# Side-chain swaps in a nanobody against a bacterial OB-fold protein

The target is a bacterial protein, or one domain of it, with a nucleic acid binding OB-fold of the tRNA/helicase type. Its site is a surface of beta strands, bordered by loops and helical segments, where hydrophobic and charged side chains lie close together.

Target sequence: MRKRFYSAVFIFLSFVSFLYAEDYITPEQAGNYVGEVKTVCGVVASAKYASHSRGQPTFLNLDRPYPNHIFTVVIWGKDRRKFSHPPESYYKGKRICVEGLIDSYRGVPQIVVRDPLQIAVKN

Starting nanobody (VHH) sequence: EVQLVESGGGLVQPGGSLRLSCAASGFTIIGLAFGWFRQAPGQEREFVAAISRRGDSTDYSDSAEGRFTISRDNAKNTVYLQMNSLKPEDTGVYFCARVFNLEGEYLVSVWGQGTQVTVSS

The two are predicted to dock like this:
């Protein structure tokens, strides 16, 4: 097991904290960054595969469930086969981080995920 | 298809060296952070090393510090782990991974297939 930061008090704190930090934002913050590439982390509060809708999207709503969702991960039907498991089942209830361009659809910020490399599950 | 494929593993005597390569296909490594993890039989995967998305920052486990060097070559779309002064306890399967570095916690989005490293006299 790695010990990255301690604690060698003053010197290591300034060095370690700066070098290894990577900024992320919450679903509530995402609306401030439409048009930018960001990492958004949150819990998948609701998920749905809309198999009968145009484009057969899968929606993962972070932190707030449908219909009060505040940020959505969208996986289009054409990209589903890149995932080892159905995303709506696999990610539901898990804390995830998603990296991509923040877009907005009908006032709700979203990231379209085209590949599993854009999503990581936080333990 | 997005893949990470490790190579360069093998059998080496204690004190020897190996260089592991991690070739990415289906995507560019530019702008992404990566790590190396290892797994001994019957144990969980443990962190070995990480490199930032720009390559200007690296992190190592206590056991790797001073002996191993992570690096990247964006032109070759490849991440490396140079392993020197190898010990029997370094034996295991080594995995390359695309990682998100969240304040020192490394979350994995893509795992490689793994390459075996065996250090034995």
């Amino acid at each position: 097991m790695r010990k990255r930061f301690y604690s060698a008090v003053f010197i290591f704190l300034s060095f370690v904290s700066f070098l290894y930090a990577e900024d992320y934002i919450t679903p509530e913050q995402a609306g401030n960054y439409v048009g930018e590439v960001k990492t958004v982390c949150g819990v998948v509060a609701s998920a749905k595969y809309a198999s009968h809708s145009r484009g057969q999207p899968t929606f993962l709503n972070l932190d707030r469930p449908y219909p009060n969702h505040i940020f959505t991960v969208v996986i289009w039907g054409k990209d589903r086969r890149k995932f080892s498991h159905p995303p709506e089942s696999y990610y539901k209830g898990k804390r995830i981080c998603v990296e991509g361009l923040i877009d907005s659809y009908r006032g709700v910020p979203q990231i379209v995920v085209r590949d599993p490399l854009q999503i990581a599950v936080k333990n | 298809e997005v893949q990470l494929v490790e190579s360069g593993g093998g059998l080496v005597q204690p004190g020897g060296s190996l260089r592991l390569s991690c070739a990415a296909s289906g995507f560019t490594i530019i702008g992404l952070a990566f790590g190396w993890f290892r797994q001994a039989p019957g144990q969980e995967r443990e962190f070995v090393a990480a490199i930032s998305r720009r390559g200007d920052s690296t992190d190592y486990s206590d056991s790797a510090e001073g002996r191993f060097t992570i690096s990247r070559d964006n032109a070759k779309n490849t991440v490396y782990l140079q392993m020197n002064s190898l010990k029997p306890e370094d034996t295991g399967v080594y995995f390359c991974a695309r990682v998100f570095n969240l304040e020192g916690e490394y979350l994995v989005s893509v795992w490689g297939q793994g390459t075996q490293v065996t250090v034995s006299s």

Residues are numbered sequentially along each chain, without an antibody numbering scheme. Every structure and change in binding here is computed, not measured.

At the start, the binder relies mostly on CDR3, the third of its three binding loops. Its F100 lies against target T39, E99 and Q118 to A120, and its L102 against target Y24, C41 and C97. Binder R98 and E105 form salt bridges with target E99 and K122 respectively, and several binder side chains gather around target L117. Each mutant is compared with the parent, the best design so far.

## 1. S57V

Q: What is the verdict on S57V in CDR2: tighter, looser or the same binding?

A: Much tighter, by prediction. Binder S57 donates a hydrogen bond to the backbone of target L19, while valine only grazes target L19 and Y20. Trading a hydrogen bond for such light contact does not explain so large a gain. The mutant becomes the parent.

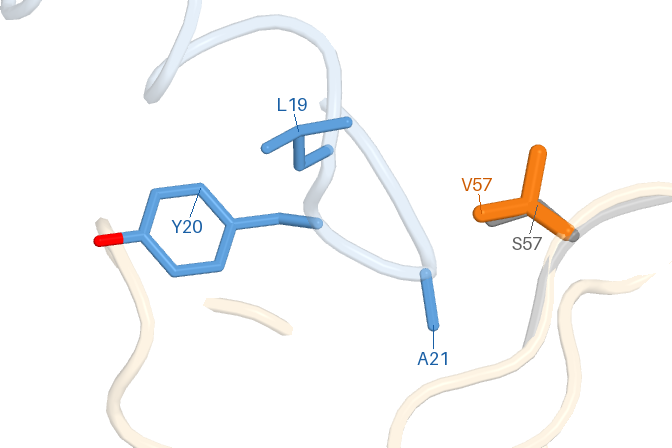
S57V near target L19, Y20 and A21, with the old binder laid onto the new pose, the old side chain gray, the new one orange and target residues blue. Throughout, dashed lines are the polar contacts of just the one model drawn; the text follows the consensus of the predictions, so the two can differ.

## 2. D59Y

Q: Is the CDR2 mutant D59Y worse at binding than the parent?

A: Yes, it is predicted to be far worse. Binder D59 has no lasting contact with the target, yet with tyrosine there the complex cannot be modelled reliably. No lost contact accounts for this, though replacing a small acid with a bulky ring might disturb its surroundings. D59 stays.

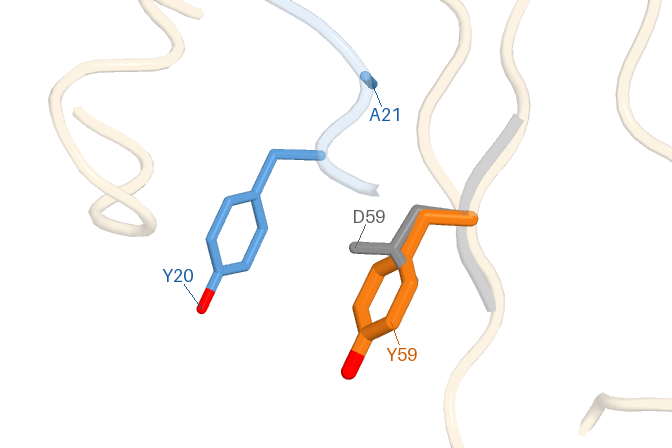
D59Y near target Y20 and A21, with the mutant laid onto the parent's pose.

## 3. R98K and V108F

Q: Where does the mutant with R98K and V108F, both in CDR3, land relative to the parent?

A: Far below it in predicted binding. In the parent, binder R98 pairs with target E99, and binder V108 just brushes target A120. The mutant finds no dependable position on the target. Lysine keeps the charge but may lack the reach and geometry of arginine, and phenylalanine may crowd the loop. Either swap could be responsible, and neither is kept.

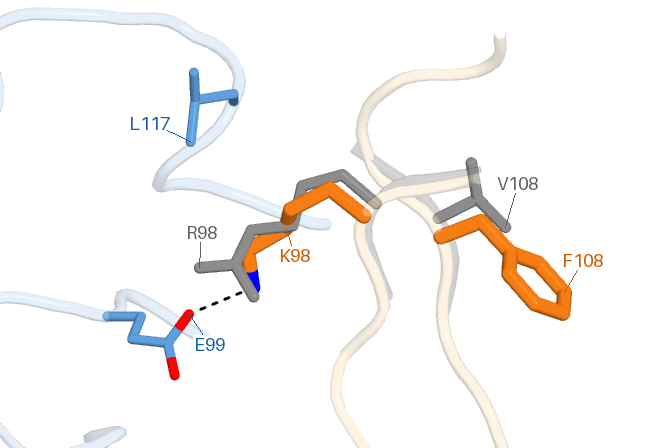
R98K and V108F, shown with target E99 and L117.

## 4. R54S and S109A

Q: In your opinion, do R54S in CDR2 and S109A in CDR3 push affinity up or down?

A: Up, according to the prediction. Binder position 54 makes no persistent contact as either arginine or serine. At binder position 109, alanine still rests on target L117 but gives up serine's hydrogen bond to that residue's backbone and its contact with target A120. A small nonpolar group may suit the leucine, although the gain cannot be assigned to either swap. Both pass into the new parent.

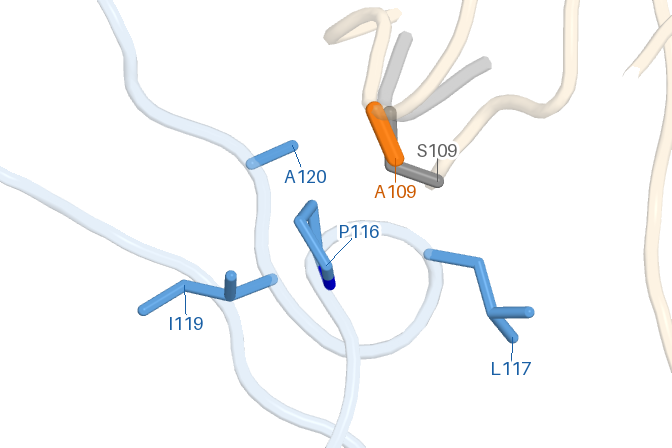
S109A beside target P116, L117, I119 and A120.

## 5. N101S

Q: Does N101S in CDR3 strengthen the binder's hold on the target?

A: No, predicted binding gets weaker. Binder N101 lies against target E22, which the shorter serine hardly reaches. New contacts appear elsewhere: binder V2 meets target D115, binder L107 meets target A120, and binder E103 forms a salt bridge with target K122. They apparently do not compensate, so N101 stays.

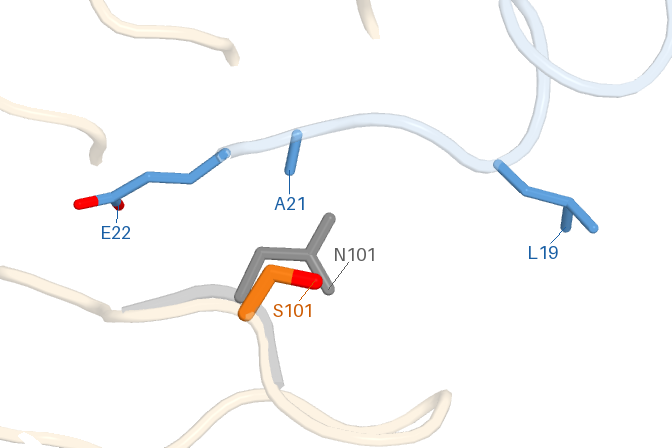
N101S near target L19, A21 and E22.

## 6. L102F and A109S

Q: What is your best estimate: do L102F and A109S in CDR3 strengthen, weaken or preserve binding?

A: They weaken it greatly, by the computed estimate. Binder L102 sits on a patch formed by target Y24, C41, R95 and C97. Phenylalanine touches the same residues plus target K122, and binder S109 regains its hydrogen bond to the backbone of target L117. Added contacts evidently need not mean a better fit, but this mutant cannot separate the two swaps. Both are dropped.

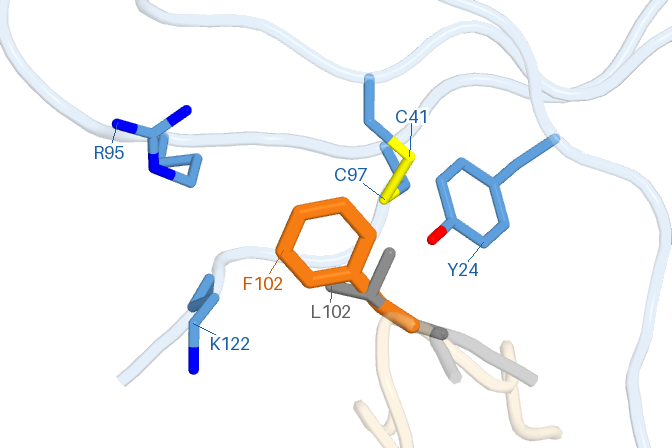
L102F among target Y24, C41, R95, C97 and K122.

## 7. L102D

Q: Give a verdict on L102D in CDR3: tighter, looser or the same?

A: Looser, as modelled. Aspartate keeps leucine's contacts with target R95 and C97 and adds a salt bridge to that arginine, but it loses target Y24 and C41. The charge pair probably does not repay the lost hydrophobic packing and the cost of taking a carboxylate out of water. L102 stays.

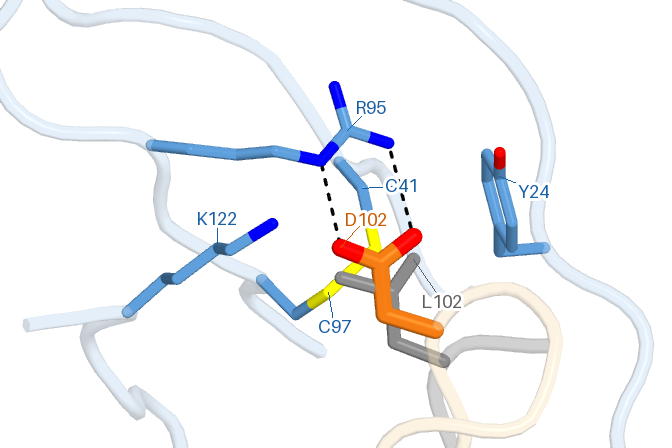
L102D among target Y24, C41, R95, C97 and K122.

## 8. A33I

Q: Is the CDR1 mutant A33I a worse binder than the parent?

A: No, it is predicted to be better. Binder A33 has no consistent contact with the target, whereas isoleucine just reaches target D23. That touch explains little, and the larger side chain may instead fill space and support the neighbouring binder loops. A33I is carried into the new parent.

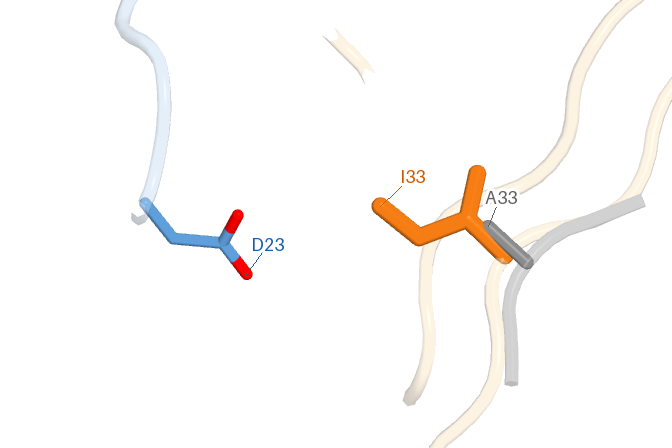
A33I near target D23.

## 9. L102R and A109I

Q: Where do the CDR3 swaps L102R and A109I leave the binder relative to the parent?

A: Far below it in expected affinity. In the parent, binder L102 covers target Y24, C41, R95 and C97, and binder A109 touches target L117. The mutant yields no trustworthy arrangement of the complex. Arginine may be repelled by target R95, and isoleucine may be too bulky for alanine's place, but their effects are not separated here. Neither is kept.

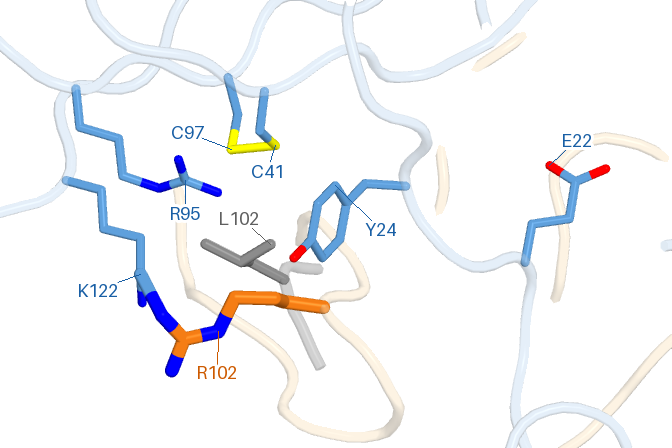
L102R with target E22, Y24, C41, R95, C97 and K122.

## 10. L102F

Q: Would you say that L102F alone pushes affinity up or down?

A: Down, by prediction. The ring again keeps leucine's contacts with target Y24, C41, R95 and C97 and adds target K122, so the problem may be shape. The loss is smaller than in mutant 6, which suggests that A109S adds harm there, although the two parents differ at binder position 33. Leucine is retained.

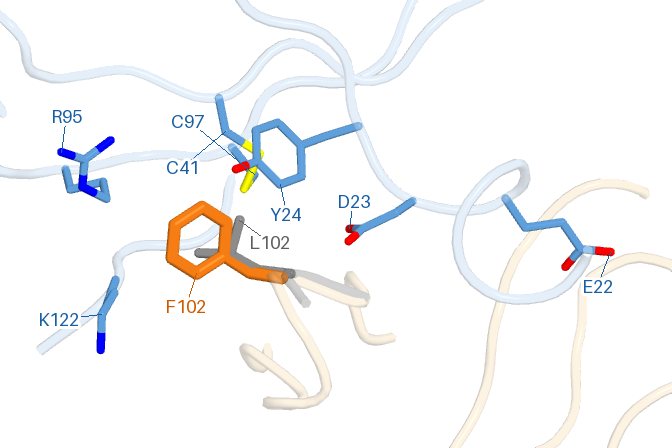
L102F with target E22, D23, Y24, C41, R95, C97 and K122.

## 11. G104P

Q: Does G104P in CDR3 tighten the binder's grip?

A: No, modelled binding becomes much weaker. Binder G104 has no regular partner on the target. With proline, the binder's backbone hydrogen bonds to target R2, which also meets binder F47 and Y106. Meanwhile binder R53 loses its hydrogen bond to target T39, and binder L102 loses target C41 and R95. Proline restricts the backbone far more than glycine and probably reshapes the loop at the expense of the main site. G104 stays.

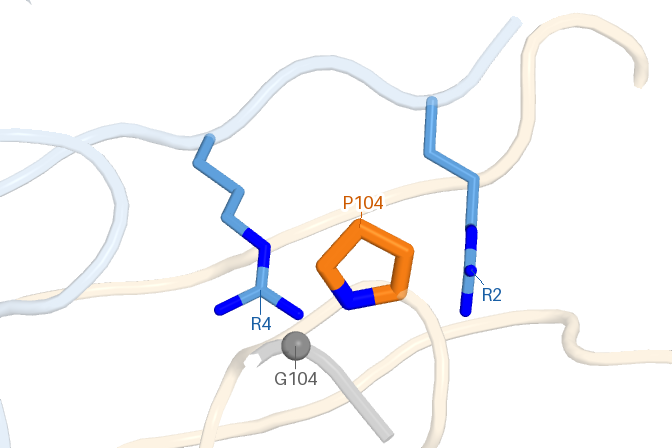
G104P near target R2 and R4.

## 12. V57D

Q: By your best estimate, does V57D in CDR2 strengthen, weaken or preserve binding?

A: It roughly preserves it, by the computed estimate. Binder V57 only skims target F18 and L19, and aspartate makes no sustained contact. Since an acid does about as well as valine, the gain in mutant 1 is unlikely to come from hydrophobic contact. The parent keeps V57.

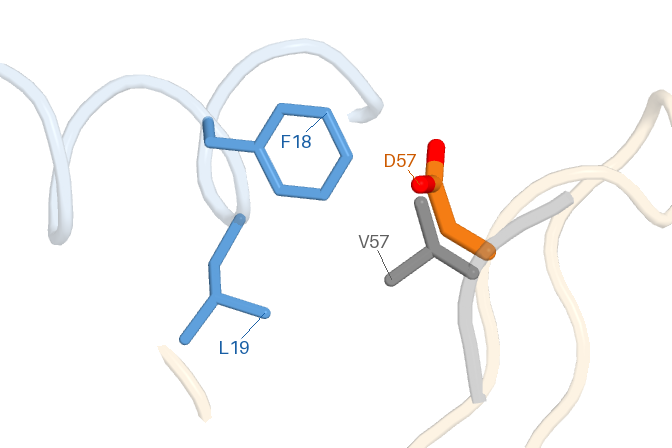
V57D near target F18 and L19.

## 13. A109M

Q: What is the verdict on A109M in CDR3: tighter, looser or unchanged?

A: Far looser, the prediction says. Binder A109 tucks against target L117, and with methionine the binder can no longer be placed with any certainty. Both side chains are nonpolar, so the likely obstacle is lack of room, which would also fit mutant 9. Alanine stays.

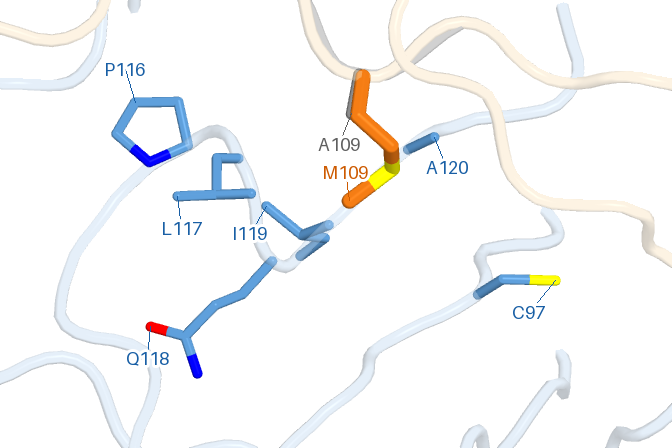
A109M near target C97 and P116 to A120, with the mutant laid onto the parent's pose.

## 14. R53L

Q: Is the CDR2 mutant R53L worse at binding than the parent?

A: Yes, far worse as computed. Binder R53 forms salt bridges with target D23 and E99 and a hydrogen bond with target T39. Leucine can form none of these and has no stable contact. The binder shifts, bringing its V2, L32 and S52 against target P116, L117 and Y20 respectively. Binder F100 loses target T39, and binder L102 loses target Y24 and C41. The arginine thus seems to help hold CDR3 in position, and it is kept.

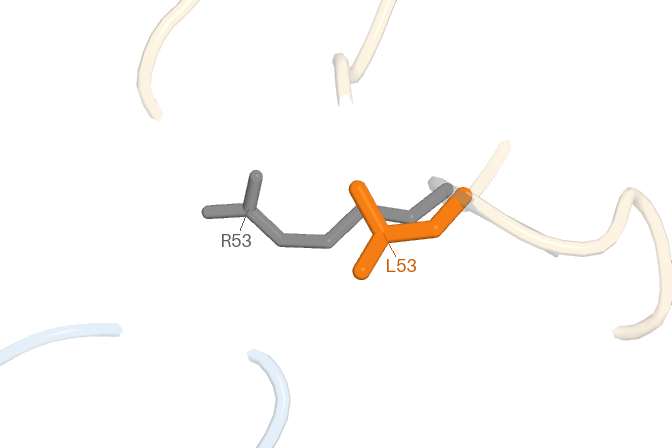
R53L, with the old binder laid onto the new pose and no target residue near enough to draw.

## 15. R98N and E103R

Q: Where does the CDR3 mutant with R98N and E103R land relative to the parent?

A: About on par in predicted binding. At binder position 98, asparagine touches target L117 but loses arginine's hydrogen bond to that backbone and its salt bridge with target E99. Binder R103 keeps glutamate's packing and hydrogen bond with target Y24, adding a salt bridge to target D23 and hydrogen bonds to the backbones of target E22 and Y24.

The binder also moves. Its V2 and L32 meet target P116 and L117, its R53 trades target T39 and E99 for E22, and its L102 loses target C41. Gains and losses may cancel, and the parent is unchanged.

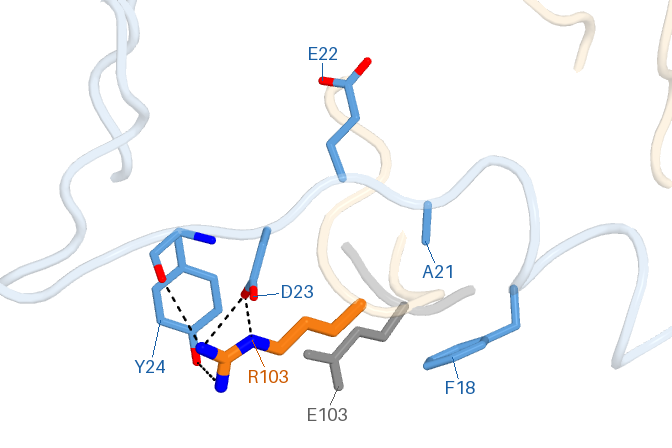
E103R near target F18, A21, E22, D23 and Y24, with the old binder laid onto the new pose.

## 16. F100I and E105D

Q: In your view, do F100I and E105D in CDR3 move affinity up or down?

A: Sharply down, by prediction. Binder F100 spans target T39, C97, E99, Q118, I119 and A120, while binder E105 lies along target K122 and pairs with its charge. No convincing complex emerges for the mutant. Isoleucine may not cover the same area as the ring, and aspartate may fall short of the lysine, but neither swap is tested alone. Both are dropped.

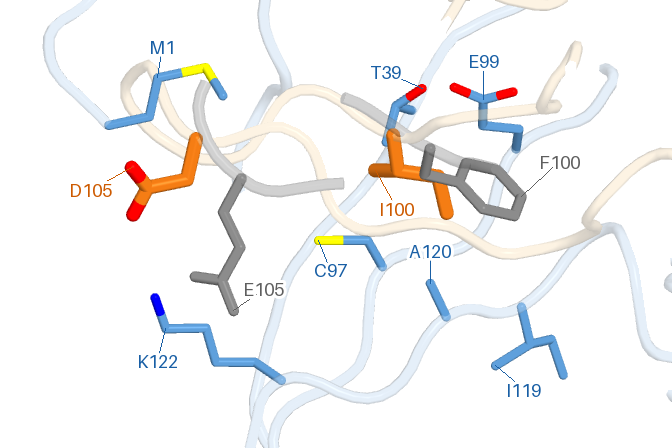
F100I and E105D, shown with target T39, C97, E99, I119, A120 and K122.

## The resulting design

The best design is mutant 8, which carries A33I, R54S, S57V and S109A. It is predicted to bind far better than the starting nanobody, and its interface is modelled with confidence.

Final sequence: EVQLVESGGGLVQPGGSLRLSCAASGFTIIGLIFGWFRQAPGQEREFVAAISRSGDVTDYSDSAEGRFTISRDNAKNTVYLQMNSLKPEDTGVYFCARVFNLEGEYLVAVWGQGTQVTVSS

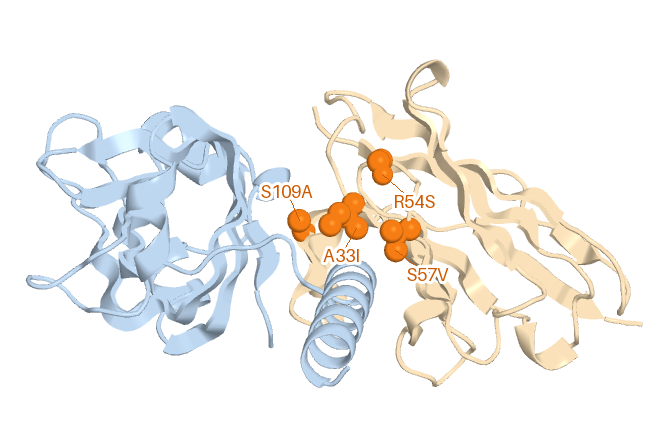
The whole final complex, with the target pale blue, the binder pale orange and the side chains that differ from the start as orange spheres.

## What this target wants from a binder

The predictions favor a hydrophobic centre in CDR3, with binder F100 spread over the target's strands and binder L102 on target Y24, C41, R95 and C97. Leucine outperforms both phenylalanine and aspartate at 102, whereas the case for a ring at 100 rests on its contacts and a double swap.

Around that centre, they favor complementary charges, most clearly binder R53 against target D23 and E99. Binder R98 and E105 pair with target E99 and K122, although R98 can give way to asparagine at little predicted cost when E103R accompanies it. Target L117 is surrounded by binder V2, F27, A109 and V110, and position 109 appears to need a small side chain.

At the edge of the interface, the predictions prefer isoleucine to alanine at binder position 33, and valine or aspartate to serine at 57, for reasons the contacts leave unclear. They argue against bulk at 109, proline at 104, tyrosine at 59, serine at 101 and leucine in place of R53, even where a swap brings new contacts elsewhere.